The binder covered a patch of a bacterial ester cyclase made mostly of strands and their adjoining loops, with helix at its margins. The binder was an antibody Fv, with a heavy chain (HC) and a light chain (LC). All structures and effects on binding described here came from model predictions, and experiments might tell a different story.

Target sequence: MDNGPAGMIYFFNDILRPAMPDIHVTIRQQLSEGDLVTTRKTISGTQCGALLGIPATGRAVNIVVIDIVRVKDGKYLEHWGITSLPEVLSQLQN

Starting binder: VH: QVQLVQSGAEVKKPGESVKVSCKASGYTFFNILIHWVRQAPGQGLEWMGWIYHKEDKTQYNEKFKGRVTITADKSTSTAYMELSSLRSEDTAVYYCARKGNTHPYWGQGTTVTVSS VL: DIQMTQSPSSLSASVGDRVTITCKASQNIEIFLAWYQQKPGKAPKLLISSDGTRQSGVPSRFSGSGSGTDFTLTISSLQPEDFATYFCQQLNSARRTFGQGTKVEIK

Computed backbone of the complex, before any changes:
Amino acid sequence: MDNGPAGMIYFFNDILRPAMPDIHVTIRQQLSEGDLVTTRKTISGTQCGALLGIPATGRAVNIVVIDIVRVKDGKYLEHWGITSLPEVLSQLQN
Amino acid sequence: QVQLVQSGAEVKKPGESVKVSCKASGYTFFNILIHWVRQAPGQGLEWMGWIYHKEDKTQYNEKFKGRVTITADKSTSTAYMELSSLRSEDTAVYYCARKGNTHPYWGQGTTVTVSS
Amino acid sequence: DIQMTQSPSSLSASVGDRVTITCKASQNIEIFLAWYQQKPGKAPKLLISSDGTRQSGVPSRFSGSGSGTDFTLTISSLQPEDFATYFCQQLNSARRTFGQGTKVEIK
């Protein structure tokens, strides 16, 4: 998530989507202050394929993402974010 | 839009098998997750299993004790559910369903009647 | 398997009534519960997905709440088209299970 748009697209399309064919992103809140945009979103699906070394479980998955981006003149300048992915992976192993 | 079209109604005797088809109309996807759910007359919904076609992975409701087999044919974009050793309790409407990125899609249902 | 118990099994209500249907799981299912509506002779229709999202085209009078073991579907002002059977489904385990259903009938 820290490598700008290309890194985020790669992670979503090449890591998450193959493991979750029904993947869906939902924007929960979006706020702005100046040139900063904060987005709280969830990524949901069914883990039907291997995900980062975890064999398919068939379980529902819900990953919370909060990111902050600085956008100026239509350009993406900065990105900071946190995700519940580590917790989700730990739960899938149980 | 993707539509799921199921095979027609079937009448079976106890001990026989039934194979219900579910064709994805409109396009072919390698990356399709198909669920099978049944509903006996006047009863609730019962999950039977799913298939992830791309990797030939399945999972079944253990209640059926190996009587259910779910398969798919990539060339025809068709999933199949076969239920063997039929009992009168297996009389139900059988649905296939898939989750798309934005909308769930359900087949129209296939009525299977098991009578002696 | 995780057992899902709905209550009530049926209810009679009038147009405009507030209707509450509950679903209790035999063990913690976190947030992973979906709600379906089914009319006679038709396939079930997803109302609220397992991430709590109301599906496109579903009226705002439908809302879901709860986590853990106790979940509620609320219809804030019942409309004529809402007379149907409602099912919950847990997705926390690989083996999906549904509640037995709640039939909402005209009083």

Numbering ran sequentially along each chain, without an antibody scheme. Binder residues carry an HC or LC prefix, and unprefixed residues belong to the target. Each mutant was made from, and compared with, the best design so far, called the template.

## Mutant 1: HC 32 and 100

Lysine in place of HC Ile32 (CDR-H1) and aspartate in place of HC Gly100 (CDR-H3) were together expected to help. Position 32 had no lasting target contact before or after, and HC Asp100 only grazed Asp22, which the glycine had not reached. The contacts did not explain the gain. Both edits entered the template.

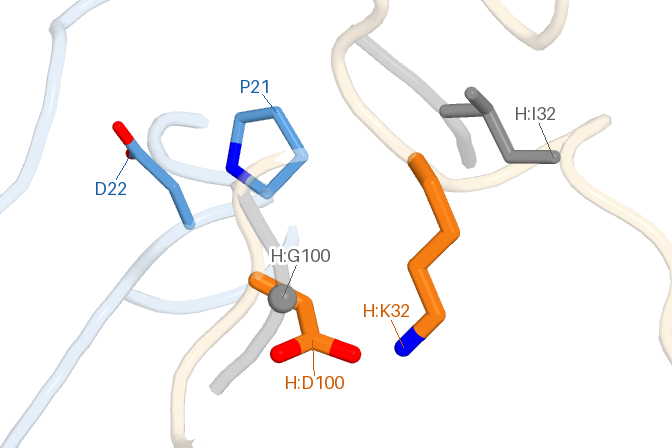
HC Lys32 and HC Asp100 are shown with Pro21 and Asp22, with old side chains in gray, new ones in orange and target residues in blue. Only one of the repeated predictions is pictured each time, with dashes for its possible hydrogen bonds; the text counts only contacts that most of the models share.

## Mutant 2: HC 33, LC 51 and 53

With arginine in place of HC Leu33, glycine in place of LC Asp51 and serine in place of LC Thr53, the modelled interface deteriorated sharply. The mutant could not be placed reliably. In the template, HC Leu33 lay against Thr46 and Cys48, a snug site that may not suit a long, charged side chain. In CDR-L2, LC Asp51 formed a salt bridge with Arg28 and a hydrogen bond to Ser44, both impossible for glycine, while LC Thr53 also bonded to Arg28. The edits were dropped.

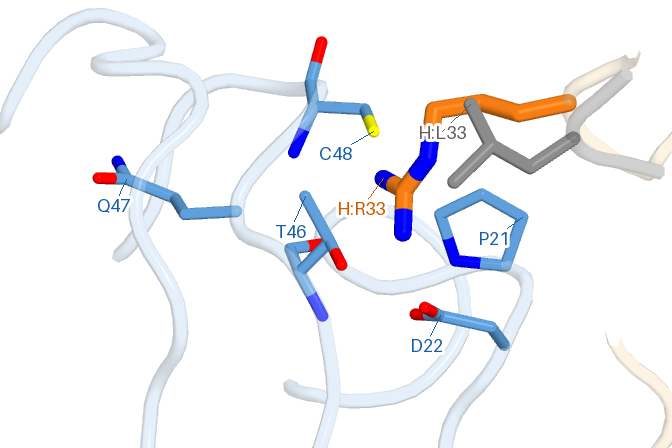
Arginine in place of HC Leu33 is overlaid on the template's pose near Thr46 and Cys48.

## Mutant 3: HC 52, LC 53

Threonine in place of HC Tyr52 and serine in place of LC Thr53 left the modelled interface about as good as before. The CDR-H2 tyrosine had rested on Pro21 and Cys48, whereas the shorter threonine reached only Cys48. LC Ser53 brushed Thr26 and Arg28 without the former hydrogen bond, and LC Asp51 lost touch with Ser44. Tolerance of the serine suggested that mutant 2 had suffered from its other edits. The template stayed.

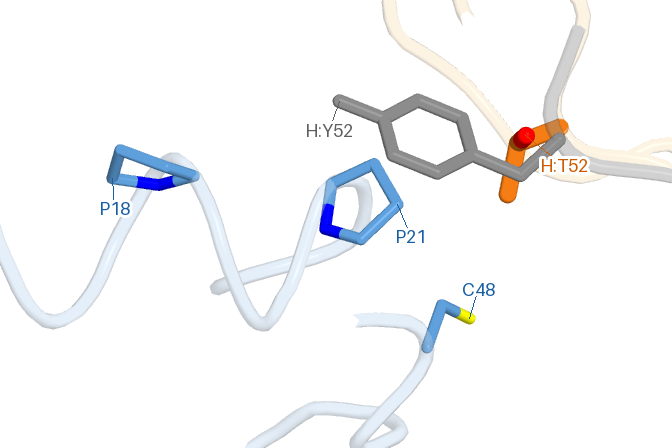
Threonine in place of HC Tyr52 is shown with Pro18, Pro21 and Cys48.

## Mutant 4: LC 32 and 94

Tyrosine in place of LC Phe32, paired with aspartate in place of LC Ala94, was expected to hurt badly. No dependable binding geometry emerged. The CDR-L1 phenylalanine had lain along Ala60, Val61 and Asn62, and the CDR-L3 alanine against Gly58. An added hydroxyl or carboxylate might have crowded either site or been buried without a partner. Neither edit was kept.

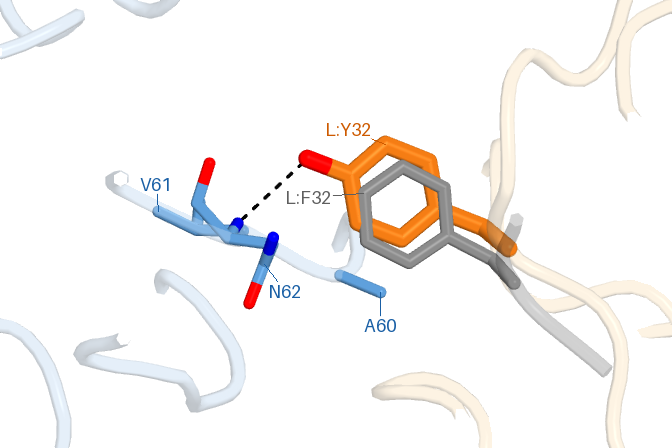
Tyrosine in place of LC Phe32 is shown with Ala60, Val61 and Asn62.

## Mutant 5: LC 51 and 93

Glutamate in place of LC Asp51 and aspartate in place of LC Ser93 caused a steep deterioration of the modelled interface. The binder's position became uncertain. LC Ser93 had only skimmed Gly58 and Arg59, whereas LC Asp51 engaged both Arg28 and Ser44. Glutamate preserved the charge, but its extra methylene may have pushed the carboxylate out of register. The template was unchanged.

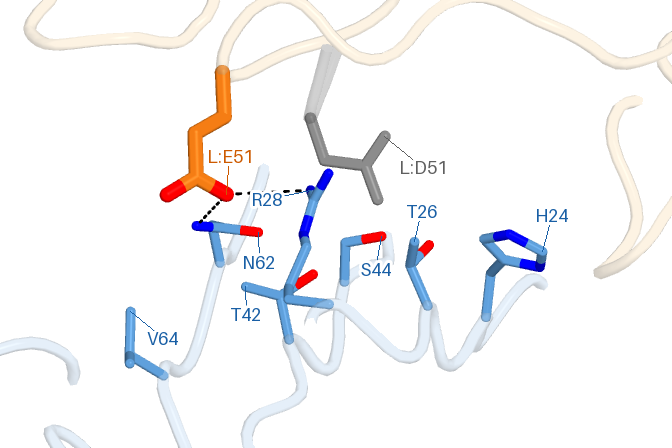
Glutamate in place of LC Asp51 is shown with Thr26, Arg28, Ser44 and nearby residues.

## Mutant 6: HC 99, LC 94

Histidine in place of HC Lys99 and threonine in place of LC Ala94 were expected to hurt considerably. The predictions settled on no credible arrangement. The CDR-H3 lysine had lain against Asp22, and a shorter, mostly neutral histidine would probably complement that acid less well. Branched threonine also added bulk beside Gly58. Either could have been responsible, and both were discarded.

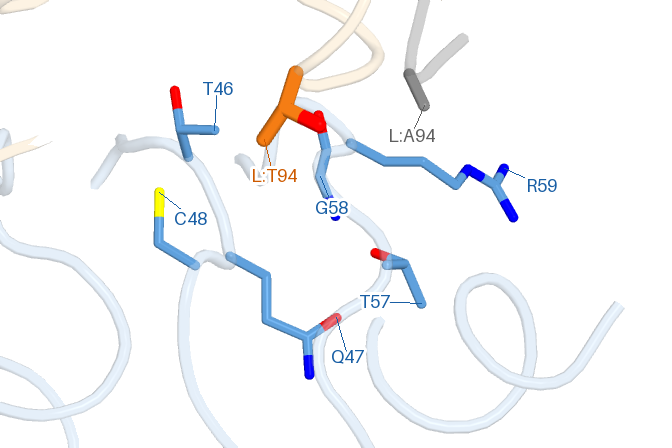
Threonine in place of LC Ala94 is overlaid on the template's pose near Thr57, Gly58 and Arg59.

## Mutant 7: HC 55, LC 94

With glutamine in place of HC Glu55 and glycine in place of LC Ala94, the modelled interface improved. The CDR-H2 glutamate had made no lasting contact, but glutamine hydrogen-bonded to the backbone of Pro18 and Ala50. Its amide can donate to carbonyl oxygens, which a carboxylate cannot. LC Gly94 traded the alanine's contact with Gly58 for a light touch along Thr57 to Arg59, and HC Lys99 gained a salt bridge to Asp22. Both edits were carried forward, their separate contributions unknown.

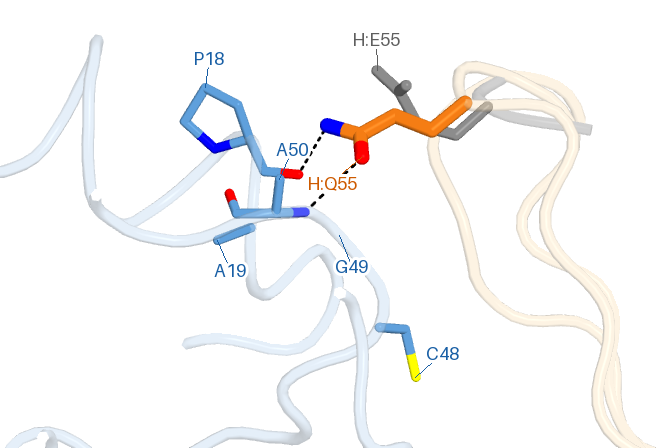
Glutamine in place of HC Glu55 is shown with Pro18, Gly49 and Ala50.

## Mutant 8: LC 32 and 49

Tryptophan in place of LC Phe32 and tyrosine in place of LC Ser49 made the modelled interface deteriorate severely. No trustworthy complex was obtained. The indole may have been too large for the phenylalanine's seat on Ala60 to Asn62. The framework serine had no regular target contact, though a ring there could have disturbed neighboring loops. The template was retained.

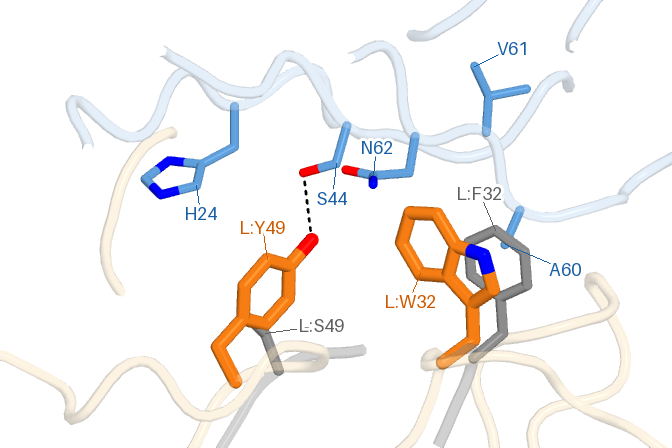
LC Trp32 and LC Tyr49 are shown with His24, Ser44 and Ala60 to Asn62.

## Mutant 9: HC 31, LC 92

Aspartate in place of HC Asn31 and alanine in place of LC Asn92 were expected to help. HC 31 grazed Pro21 both before and after. LC 92 kept its hydrogen bond to Arg59, which used the binder's backbone and so did not need asparagine. HC Leu33 lost contact with Thr46. Nothing in these contacts accounted for the gain, but the mutant became the template.

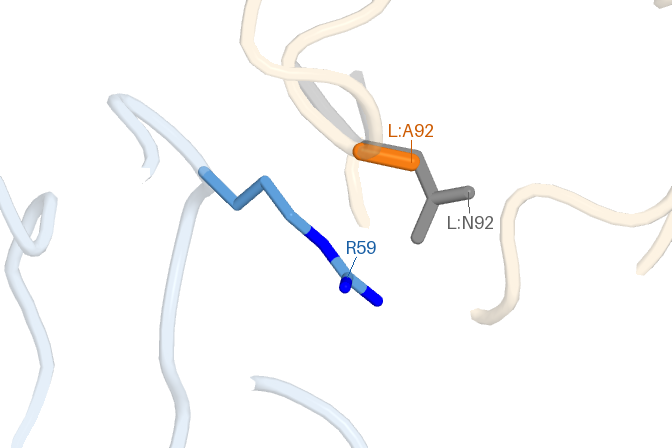
Alanine in place of LC Asn92 is shown with Arg59.

## Mutant 10: LC 53, 93 and 96

Aspartate in place of LC Thr53, aspartate in place of LC Ser93 and tyrosine in place of LC Arg96 together improved the modelled interface. The threonine by then scarcely reached Arg28, whereas LC Asp53 formed a salt bridge with it and a hydrogen bond to Thr26. LC Asp93 only brushed Arg59. LC Tyr96 preserved the arginine's bond to the Gly58 backbone, although HC Trp50 lost contact with Gly58.

The second acid beside Arg28 was a plausible but unisolated source of the gain. Acceptance of LC Asp93 also pointed to LC Glu51 as the likelier problem in mutant 5. All three edits were kept.

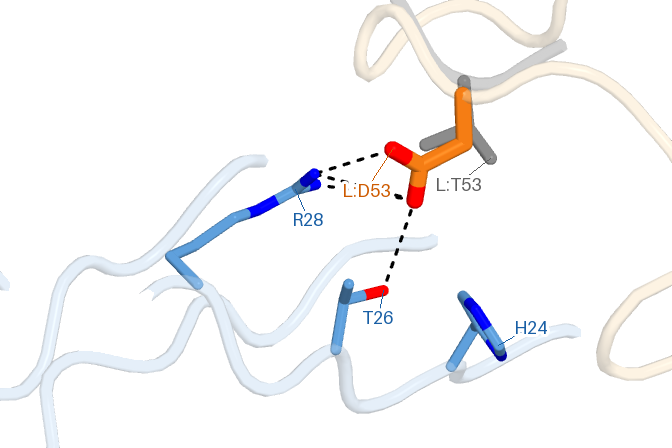
Aspartate in place of LC Thr53 is shown with His24, Thr26 and Arg28.

## Mutant 11: LC 31 and 91

Glutamate in place of LC Ile31 and tyrosine in place of LC Leu91 were expected to hurt greatly. The glutamate turned a nonpolar contact with Asn62 into a hydrogen bond. The tyrosine leaned on Ala60 but lost the leucine's backbone-to-backbone bond with it. LC Ala92 took over that bond and LC Gly94 bonded to Gly58, while HC Gln59 and LC Tyr96 lost their bonds to the Thr57 and Gly58 backbones. The bulky ring may have shifted CDR-L3 along the target strand. Neither edit was adopted.

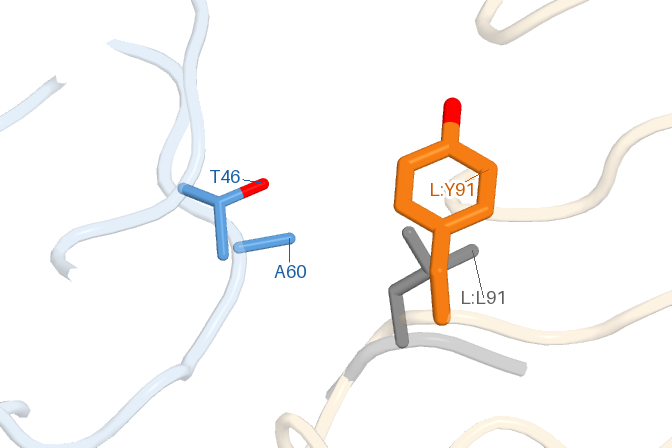
Tyrosine in place of LC Leu91 is shown with Thr46 and Ala60.

## Mutant 12: HC 57, LC 31

Valine in place of HC Lys57 and glutamate in place of LC Ile31 were expected to make little difference. HC 57 stayed peripheral, grazing Cys48 and now Ala56 too. LC Glu31 again bonded to Asn62, which implicated the tyrosine in mutant 11. LC Asp51 exchanged its Arg28 salt bridge for a bond to Ser44, HC Trp50 regained Gly58, and HC Tyr52 left Pro18. These shifts apparently balanced, and the template stood.

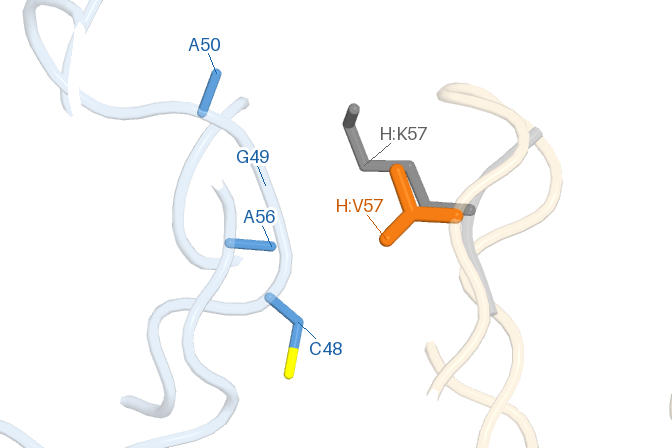
Valine in place of HC Lys57 is shown with Cys48, Gly49, Ala50 and Ala56.

## Mutant 13: HC 59 and 101

With asparagine in place of HC Gln59 and histidine in place of HC Asn101, the modelled interface held roughly level. The shorter amide at 59 no longer reached the Thr57 backbone. HC His101 rested against His24, replacing a hydrogen bond from the binder's backbone, and LC Asp51 gained a bond to Ser44. Neither lost bond seemed indispensable. The edits were not retained.

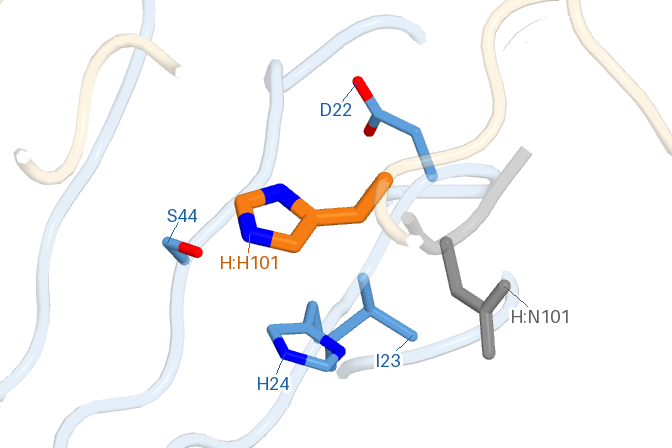
Histidine in place of HC Asn101 is shown with Asp22, Ile23, His24 and Ser44.

## Mutant 14: HC 55, LC 31

The modelled interface deteriorated markedly with leucine in place of HC Gln55 and valine in place of LC Ile31. Leucine could not hydrogen-bond to the Pro18 backbone and only skimmed Pro18, Cys48 and Gly49. The smaller valine hardly reached Asn62. HC Tyr52 lost Pro18 and Gly49, HC Gln59 lost Thr57, and HC Lys32 came near the like-charged Arg17. The CDR-L3 backbone bonds gained in mutant 11 reappeared, suggesting a similar slip of the binder. Both edits were rejected.

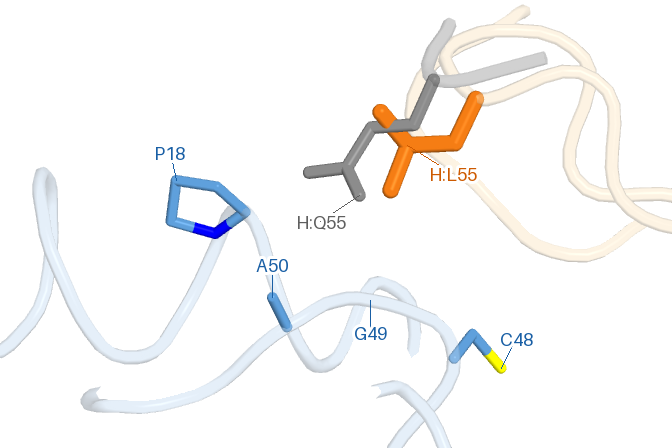
Leucine in place of HC Gln55 is shown with Pro18, Cys48, Gly49 and Ala50.

## Mutant 15: LC 94 and 96

Asparagine in place of LC Gly94 and phenylalanine in place of LC Tyr96 were expected to hurt substantially. The binder could not be positioned with confidence. Asparagine added bulk where glycine had skirted Thr57 to Arg59, and phenylalanine lacked the hydroxyl needed to bond to the Gly58 backbone. Either might explain the loss, and the template remained.

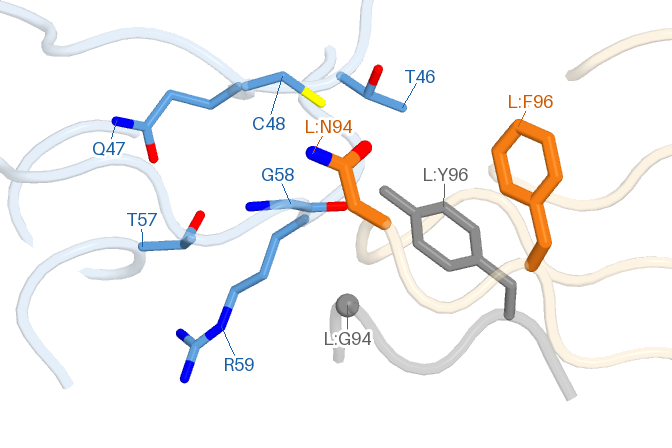
LC Asn94 and LC Phe96 are overlaid on the template's pose near Thr57, Gly58 and Arg59.

## The resulting design

Mutant 10 was the best overall, accumulating the edits of mutants 1, 7, 9 and 10. Its modelled interface was far better than the starting one, although it was predicted with only moderate confidence.

Final binder: VH: QVQLVQSGAEVKKPGESVKVSCKASGYTFFDKLIHWVRQAPGQGLEWMGWIYHKQDKTQYNEKFKGRVTITADKSTSTAYMELSSLRSEDTAVYYCARKDNTHPYWGQGTTVTVSS VL: DIQMTQSPSSLSASVGDRVTITCKASQNIEIFLAWYQQKPGKAPKLLISSDGDRQSGVPSRFSGSGSGTDFTLTISSLQPEDFATYFCQQLADGRYTFGQGTKVEIK

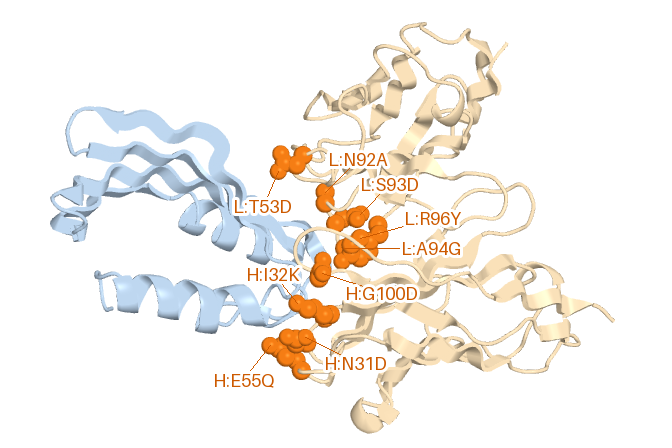
The whole final complex is shown with the target in pale blue, the binder in pale orange and side chains that differ from the start as orange spheres.

## What the predictions favored

Because edits always came in groups, each preference was an inference. The predictions favored complementary charges at two sites: short acids at LC 51 and 53 facing Arg28, and lysine at HC 99 facing Asp22. They also favored hydrogen-bond donors for exposed target backbone, namely glutamine at HC 55 for Pro18 and tyrosine or arginine at LC 96 for Gly58.

Nonpolar contact came from HC Leu33, HC Trp50 and HC Tyr52 around Cys48, though a mutant with threonine at HC 52 was tolerated. Along Gly58 to Asn62, the predictions favored a close fit, with phenylalanine at LC 32, leucine at LC 91 pairing its backbone with Ala60, and glycine or alanine at LC 94.

The changes to avoid were those seen only in mutants predicted to be much worse, chiefly larger side chains at LC 32, 91 or 94, glycine or glutamate at LC 51, arginine at HC 33, histidine at HC 99, and nonpolar replacements for the donors at HC 55 and LC 96.